The target is large ribosomal subunit protein uL30 from Saccharolobus islandicus: MVELLGIIRIRGWAKAPWYINETLEMLRLRYNFNTMMYPKTSQILGMLNKVSPYVTWGEIDPDTLKLLIIKRLETAKGDKVSDSYVKEVLKIENIDTMVKQLYEGKIYLHKLDQYFKLPIRLHPPKGGFKGSVKRPYKNKGEFGYRGDKINELMRRMM

The starting design is an 82-residue minibinder: MTFDEVLDELYFQTMAVFWELLKNNGRASKDVVRRVRRIRKALEKFGDEYRKSPNPDPELLKKGARRLGVVRRIEKRAEARQ

Structure prediction before any mutation:
């Protein structure tokens, strides 16, 4: 089983260094509220630490990931993701199996952009941000690592 | 190796380049420039071959074009800052 990082772009900055902007675009986090999932690796964590003023992240749980797939992930054509679609394009039984295989590291969402519209686009959080997006989460703000609190935030943005 | 598999391999190589650039605050070593140039040439070669195949998938063509655009921008900036 692998841990998955859920990552949300929460702040734009027109004058960010070019290598920061290109890294965010490579991660498919070009616009505010773009959201992606990547396996928790030292490389991804290192990259996130370098782009931390623009994103927030944490370990996404299976229930939140399933909700994200049902509510916000779209097929490449822009339709809602269904069990029949997952069966057709991934050759697996249903969305529950898709979630299981993502946590088993058998499939990677970031590699499936021919079947799914990526990144996932979220709404601004219901109730707004609790702190400044210009400060770290750990210092009364919003950016950077927030651990399992990423799940509460994502649910408010679905 | 399918075109989709080529794109996945070159994606991981591109991620390694981004990591090196991030560690060095955008400064590209001669090795990084050479790696970026190699990735760009591979994307162009395999992309051209795929476009000429009998029934190219439009979504895979878009994916390839997006990846090539990213790499071309990196190469231009890495060469200018060398």
């Amino acid at each position: 089983m692998v841990e998955l990082l859920g990552i949300i772009r929460i702040r734009g900055w027109a004058k960010a260094p070019w290598y920061i902007n290109e890294t965010l675009e490579m991660l498919r986090l070009r616009y505010n509220f773009n959201t992606m999932m990547y396996p928790k690796t030292s490389q991804i964590l290192g990259m996130l630490n370098k782009v931390s003023p623009y994103v927030t992240w944490g370990e996404i749980d299976p229930d939140t990931l399933k909700l994200l797939i049902i509510k916000r992930l779209e097929t490449a054509k822009g339709d809602k993701v269904s069990d029949s679609y997952v069966k057709e394009v991934l050759k697996i039984e249903n969305i529950d199996t898709m979630v299981k295989q993502l946590y088993e590291g058998k499939i990677y969402l970031h590699k499936l952009d021919q079947y799914f519209k990526l990144p996932i686009r979220l709404h601004p959080p219901k109730g707004g941000f609790k702190g400044s997006v210009k400060r770290p989460y750990k210092n009364k703000g919003e950016f950077g690592y927030r651990g399992d609190k990423i799940n509460e935030l994502m649910r408010r943005m679905m | 190796m399918t075109f989709d598999e080529v794109l996945d391999e070159l994606y991981f190589q591109t991620m390694a380049v981004f990591w090196e650039l991030l560690k060095n605050n955008g400064r590209a070593s001669k090795d990084v420039v050479r790696r970026v140039r190699r990735i760009r040439k591979a994307l162009e070669k395999f992309g051209d071959e795929y476009r000429k195949s009998p029934n190219p998938d439009p979504e895979l063509l878009k994916k390839g074009a997006r990846r090539l655009g990213v790499v071309r921008r990196i190469e231009k900036r890495a060469e200018a800052r060398q």

The site is mostly helical. The binder's first helix lies across a nonpolar patch around target Met26 and Met47, and the following loop meets target Tyr19. Its third helix runs past target Trp18 and offers positive charges to target Glu22, Glu25 and Asp113. All structures and binding outcomes here are computed, not measured. Each design is compared with the parent, the best design so far.

Problem: What does R77K, in the binder's third helix, do?

Solution: The edit is predicted to be beneficial and is kept. Arg77 rests against target Trp18 and forms a salt bridge with target Glu22, whereas lysine keeps only the Trp18 contact. The gain may arise elsewhere, as binder Asn25 picks up a hydrogen bond to target Lys50 and binder Ile74 meets target Met26.

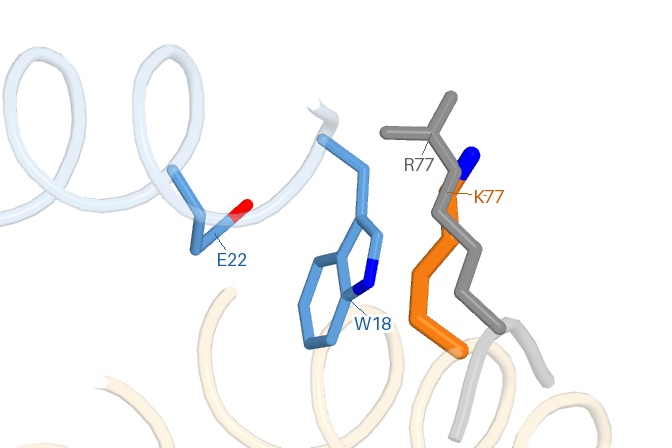
R77K beside target Trp18 and Glu22, with the old side chain gray, the new one orange and target residues blue. The close-ups each come from a single predicted structure, whose polar contacts are dashed; the description keeps to bonds found in a majority of the models.

Problem: How does N25G, in the loop after the first helix, fare?

Solution: This design is expected to be a much weaker binder. Asn25 lies against target Tyr19 and hydrogen-bonds to target Lys50, while glycine only grazes Tyr19. Removing the side chain may also loosen the loop.

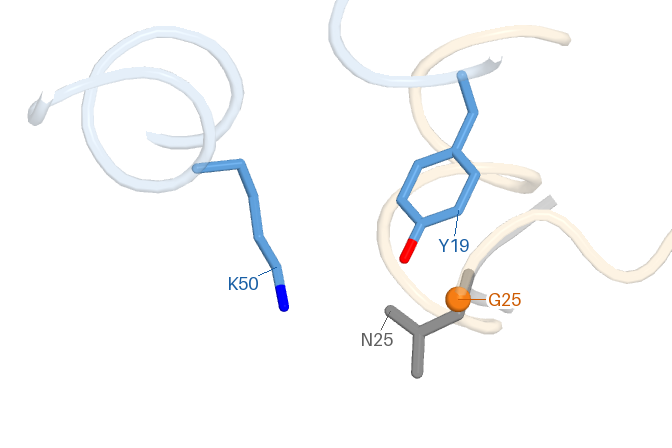
N25G with target Tyr19 and Lys50.

Problem: What happens with K63L and R66M together in the third helix?

Solution: The pair is computed to be unfavorable. In the parent, Lys63 hydrogen-bonds to target Gln114 and the backbone of target Lys111, and Arg66 forms a salt bridge with target Asp113. Leu63 merely rests against Asp113, and Met66 finds no lasting partner. Losing these polar links plausibly explains the decline.

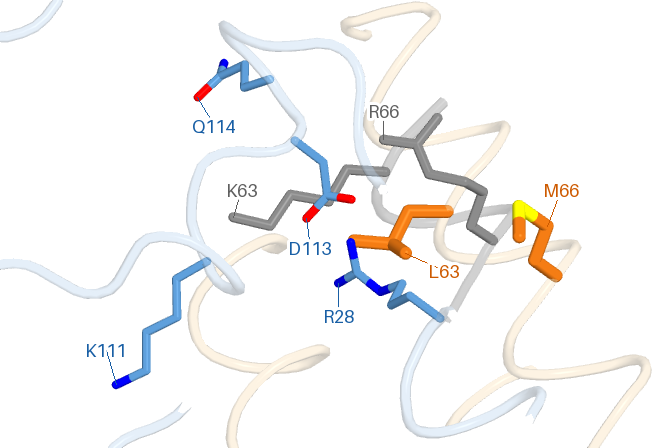
K63L and R66M with target Arg28, Lys111, Asp113 and Gln114.

Problem: What is the effect of K77L in the third helix?

Solution: It is predicted to be strongly deleterious. Lys77 lies against target Trp18, but the leucine design cannot be placed reliably on the target, so its contacts offer no explanation.

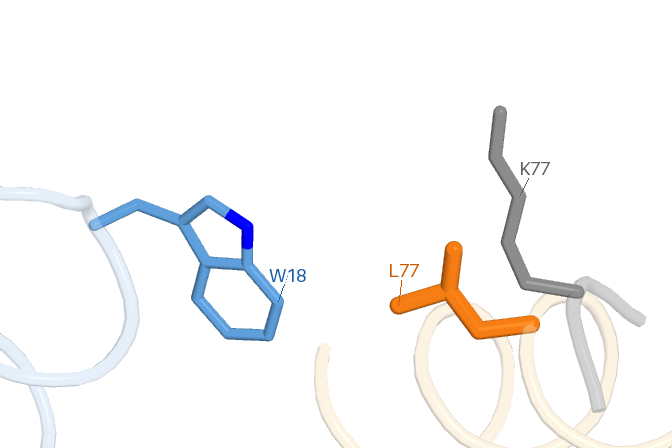
K77L near target Trp18, with the old binder overlaid on the new pose.

Problem: How does K63L behave alone?

Solution: A far weaker binder is expected. Leucine again touches target Asp113 but cannot make lysine's hydrogen bonds to target Lys111 and Gln114. This edit is enough to harm the present parent, and the accompanying R66M may have softened the earlier loss.

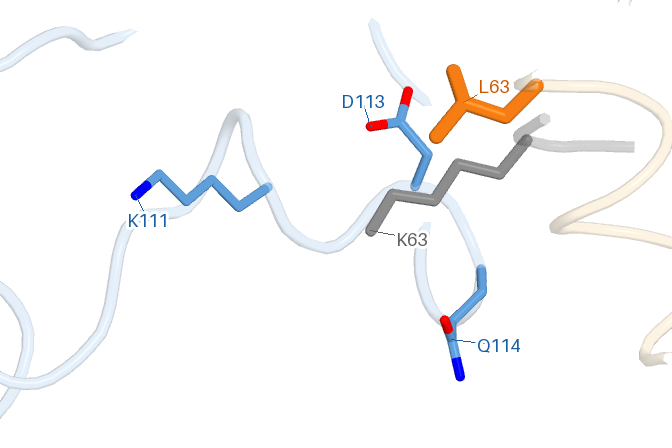
K63L with target Lys111, Asp113 and Gln114.

Problem: What comes of combining W19Q in the first helix with G26L in the loop?

Solution: The combination is predicted to be neutral, and the parent stays. Binder Trp19 covers target Gln43 and Gly46, while glutamine contacts Gln43 and hydrogen-bonds to its backbone. Binder Leu26 settles against target Tyr19, which glycine hardly reaches. Gains and losses may cancel, though neither edit is tested alone.

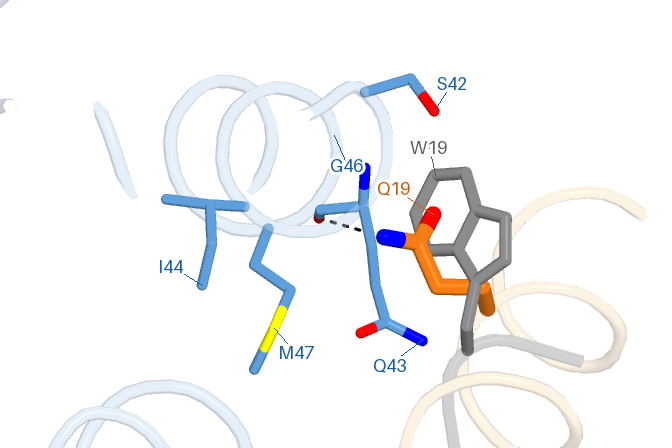
W19Q with target Ser42, Gln43, Ile44, Gly46 and Met47.

Problem: What does D8S do in the first helix?

Solution: It is computed to be favorable and joins R77K in the parent. Both side chains only brush target Lys111, so the local contacts do not explain the gain. Nearby, binder Tyr11 gains a hydrogen bond to the backbone of target Met26, and binder Phe12 meets Lys111. Other contacts are lost, suggesting that the helix sits a little differently.

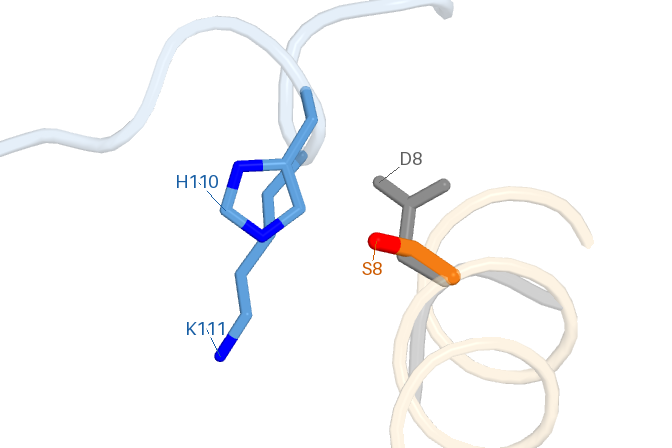
D8S near target His110 and Lys111, with the old binder overlaid on the new pose.

Problem: How do T14M and F18N, a turn apart in the first helix, fare together?

Solution: The design is expected to be a stronger binder, and both edits are carried forward. Methionine keeps threonine's contact with target Met26. Binder Phe18 spreads over target Trp18, Glu22, Thr23 and Met26, whereas the smaller asparagine hydrogen-bonds to Thr23 and still touches Met26. Binder Leu22 also gains contacts with target Thr23, Met47 and Lys50. The fit may be closer, but neither edit can be credited separately.

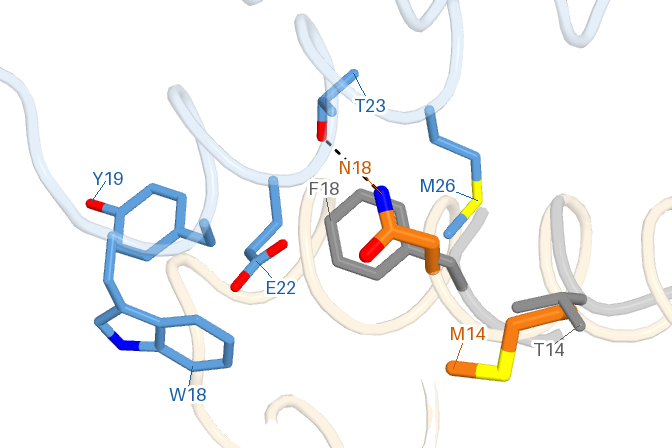
T14M and F18N with target Trp18, Tyr19, Glu22, Thr23 and Met26.

Problem: What does K63L do in this new parent?

Solution: Here it is predicted to be neutral and is not kept. Lys63 now forms a salt bridge with target Asp113 and lacks its earlier hydrogen bonds. Leucine trades that bridge for simple packing, while binder Asp57 and Leu60 engage target Gln114, perhaps compensating.

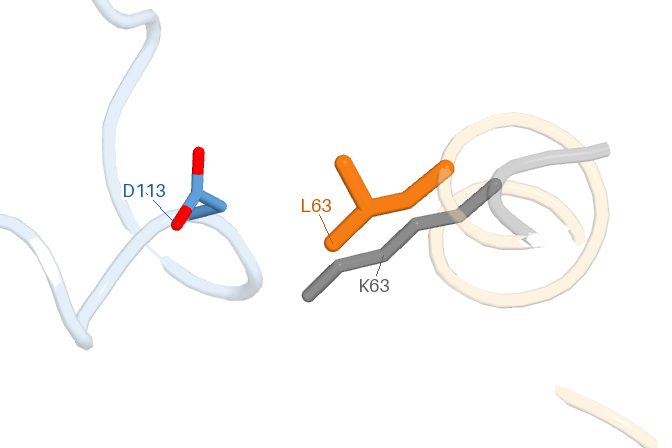
K63L with target Asp113.

Problem: What follows from N25W in the loop?

Solution: The edit is computed to be unfavorable. Asparagine and tryptophan both lie against target Tyr19, so the contacts leave the loss unexplained. The loop may accommodate a bulky ring poorly.

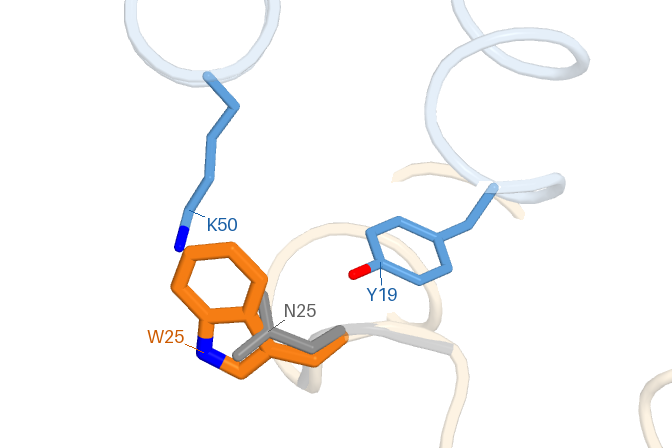
N25W with target Tyr19 and Lys50.

Problem: How does W19Y, in the first helix, compare with the parent?

Solution: Predicted binding is about the same, and tryptophan stays. Either ring covers target Gln43, Gly46 and Met47, suggesting that the smaller aromatic is enough for this surface.

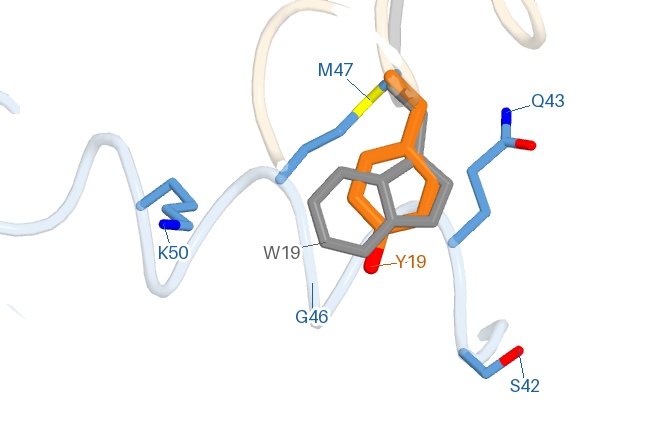
W19Y with target Ser42, Gln43, Gly46, Met47 and Lys50.

Problem: What about R81Q, at the end of the third helix?

Solution: This edit is predicted to be neutral and is left out. Arg81 leans on target Trp18, which glutamine scarcely reaches, so that contact seems to contribute little.

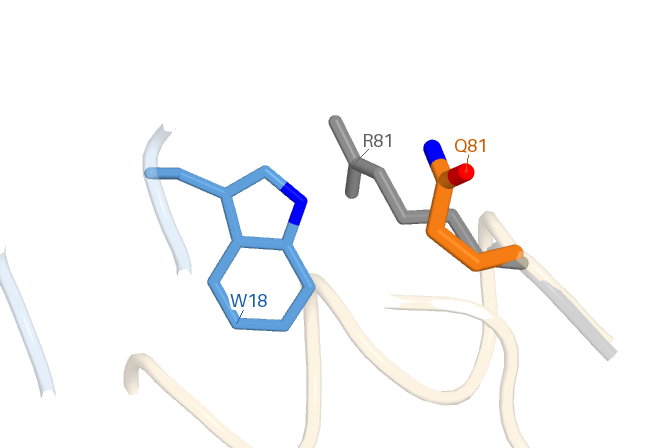
R81Q with target Trp18.

Problem: What does N25V do in the loop?

Solution: It is computed to be highly unfavorable. Valine preserves the contact with target Tyr19, but its branched, nonpolar side chain may suit the loop's shape poorly. Farther away, binder Arg66 comes close to target Arg30, a possible source of repulsion.

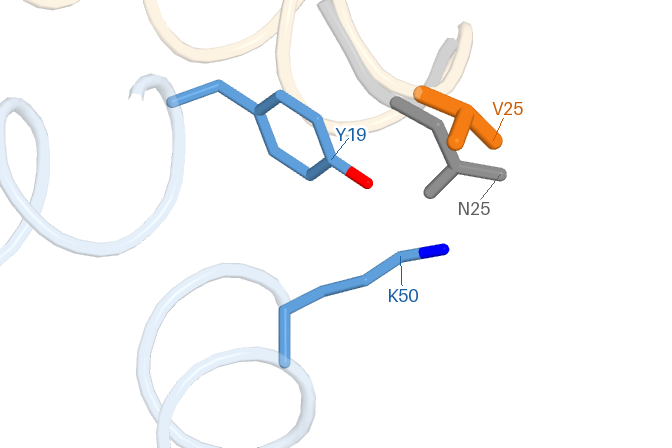
N25V with target Tyr19 and Lys50.

Problem: How does K77I fare in the third helix?

Solution: The result is expected to be a much weaker binder. Isoleucine touches target Trp18 as lysine does, but binder Arg73 loses its salt bridge to target Glu25, and binder Asn25 leaves target Tyr19. Together with K77L, this suggests that a flexible, positive side chain suits this acidic neighborhood better than a branched hydrocarbon.

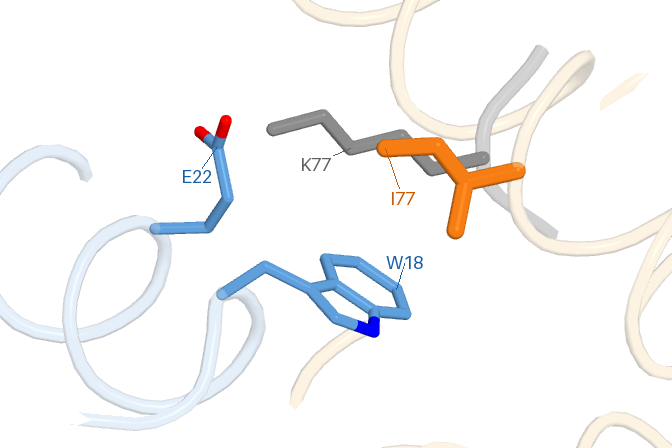
K77I with target Trp18 and Glu22.

Problem: What happens when R67Y and R81Q are combined in the third helix?

Solution: The pair is predicted to be neutral, leaving the parent unchanged. Binder Arg67 forms a salt bridge with target Asp113 but also sits near the positive target Arg28. Tyrosine makes little contact with either, so an attraction and a repulsion may disappear together. Binder Gln81 keeps the contact with target Trp18 this time.

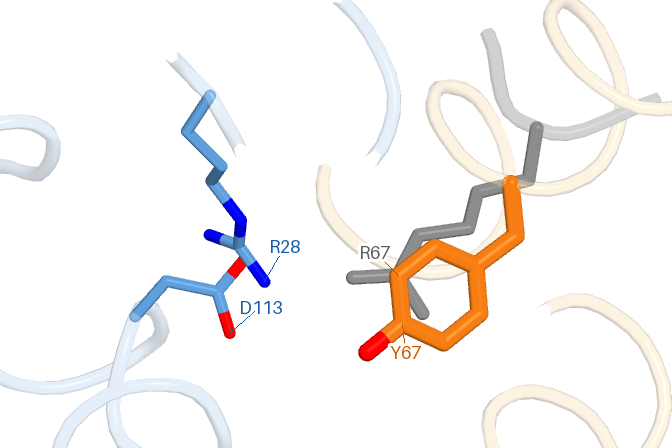
R67Y with target Arg28 and Asp113.

Problem: What is the effect of S8D, which restores the starting residue in the first helix?

Solution: Computed binding is essentially unchanged, so serine remains. Aspartate sits more closely against target Lys111, while binder Phe12 loses its contacts with target His110 and Lys111. Serine's earlier advantage apparently depends on the rest of the interface.

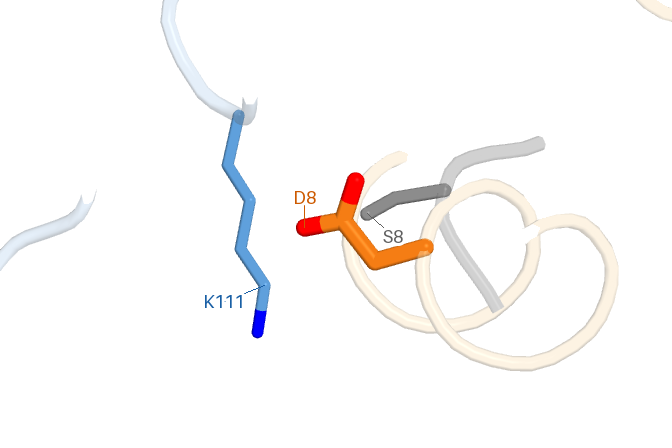
S8D with target Lys111.

The best design carries D8S, T14M, F18N and R77K, and is expected to be a far stronger binder than the start, with a confidently modelled interface: MTFDEVLSELYFQMMAVNWELLKNNGRASKDVVRRVRRIRKALEKFGDEYRKSPNPDPELLKKGARRLGVVRRIEKKAEARQ

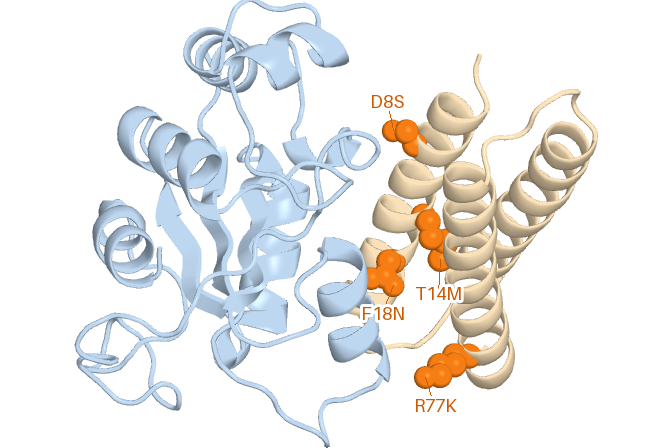
The final complex, with the target pale blue, the binder pale orange and side chains that differ from the start as orange spheres.

The predictions favor a first helix that covers target Met26 and Met47 with large, mostly nonpolar side chains, here binder Tyr11, Met14, Met15, Trp19 and Leu22. Tyrosine serves equally well at position 19. Hydrogen bonds accompany this packing, from binder Tyr11 to the backbone of target Met26 and from binder Asn18 to target Thr23, with Asn18 and Met14 favored as a pair. In the loop beside target Tyr19, binder Asn25 is preferred over glycine, valine and tryptophan.

On the third helix, the favored design presents Arg73 to target Glu22 and Glu25, and Lys77 to target Trp18. Lysine is also the safer choice at binder position 63, near target Asp113, although its importance varies with the parent, while binder Arg67 and Arg81 appear replaceable. The changes the predictions most clearly disfavor are replacing binder Asn25 and putting leucine or isoleucine at position 77.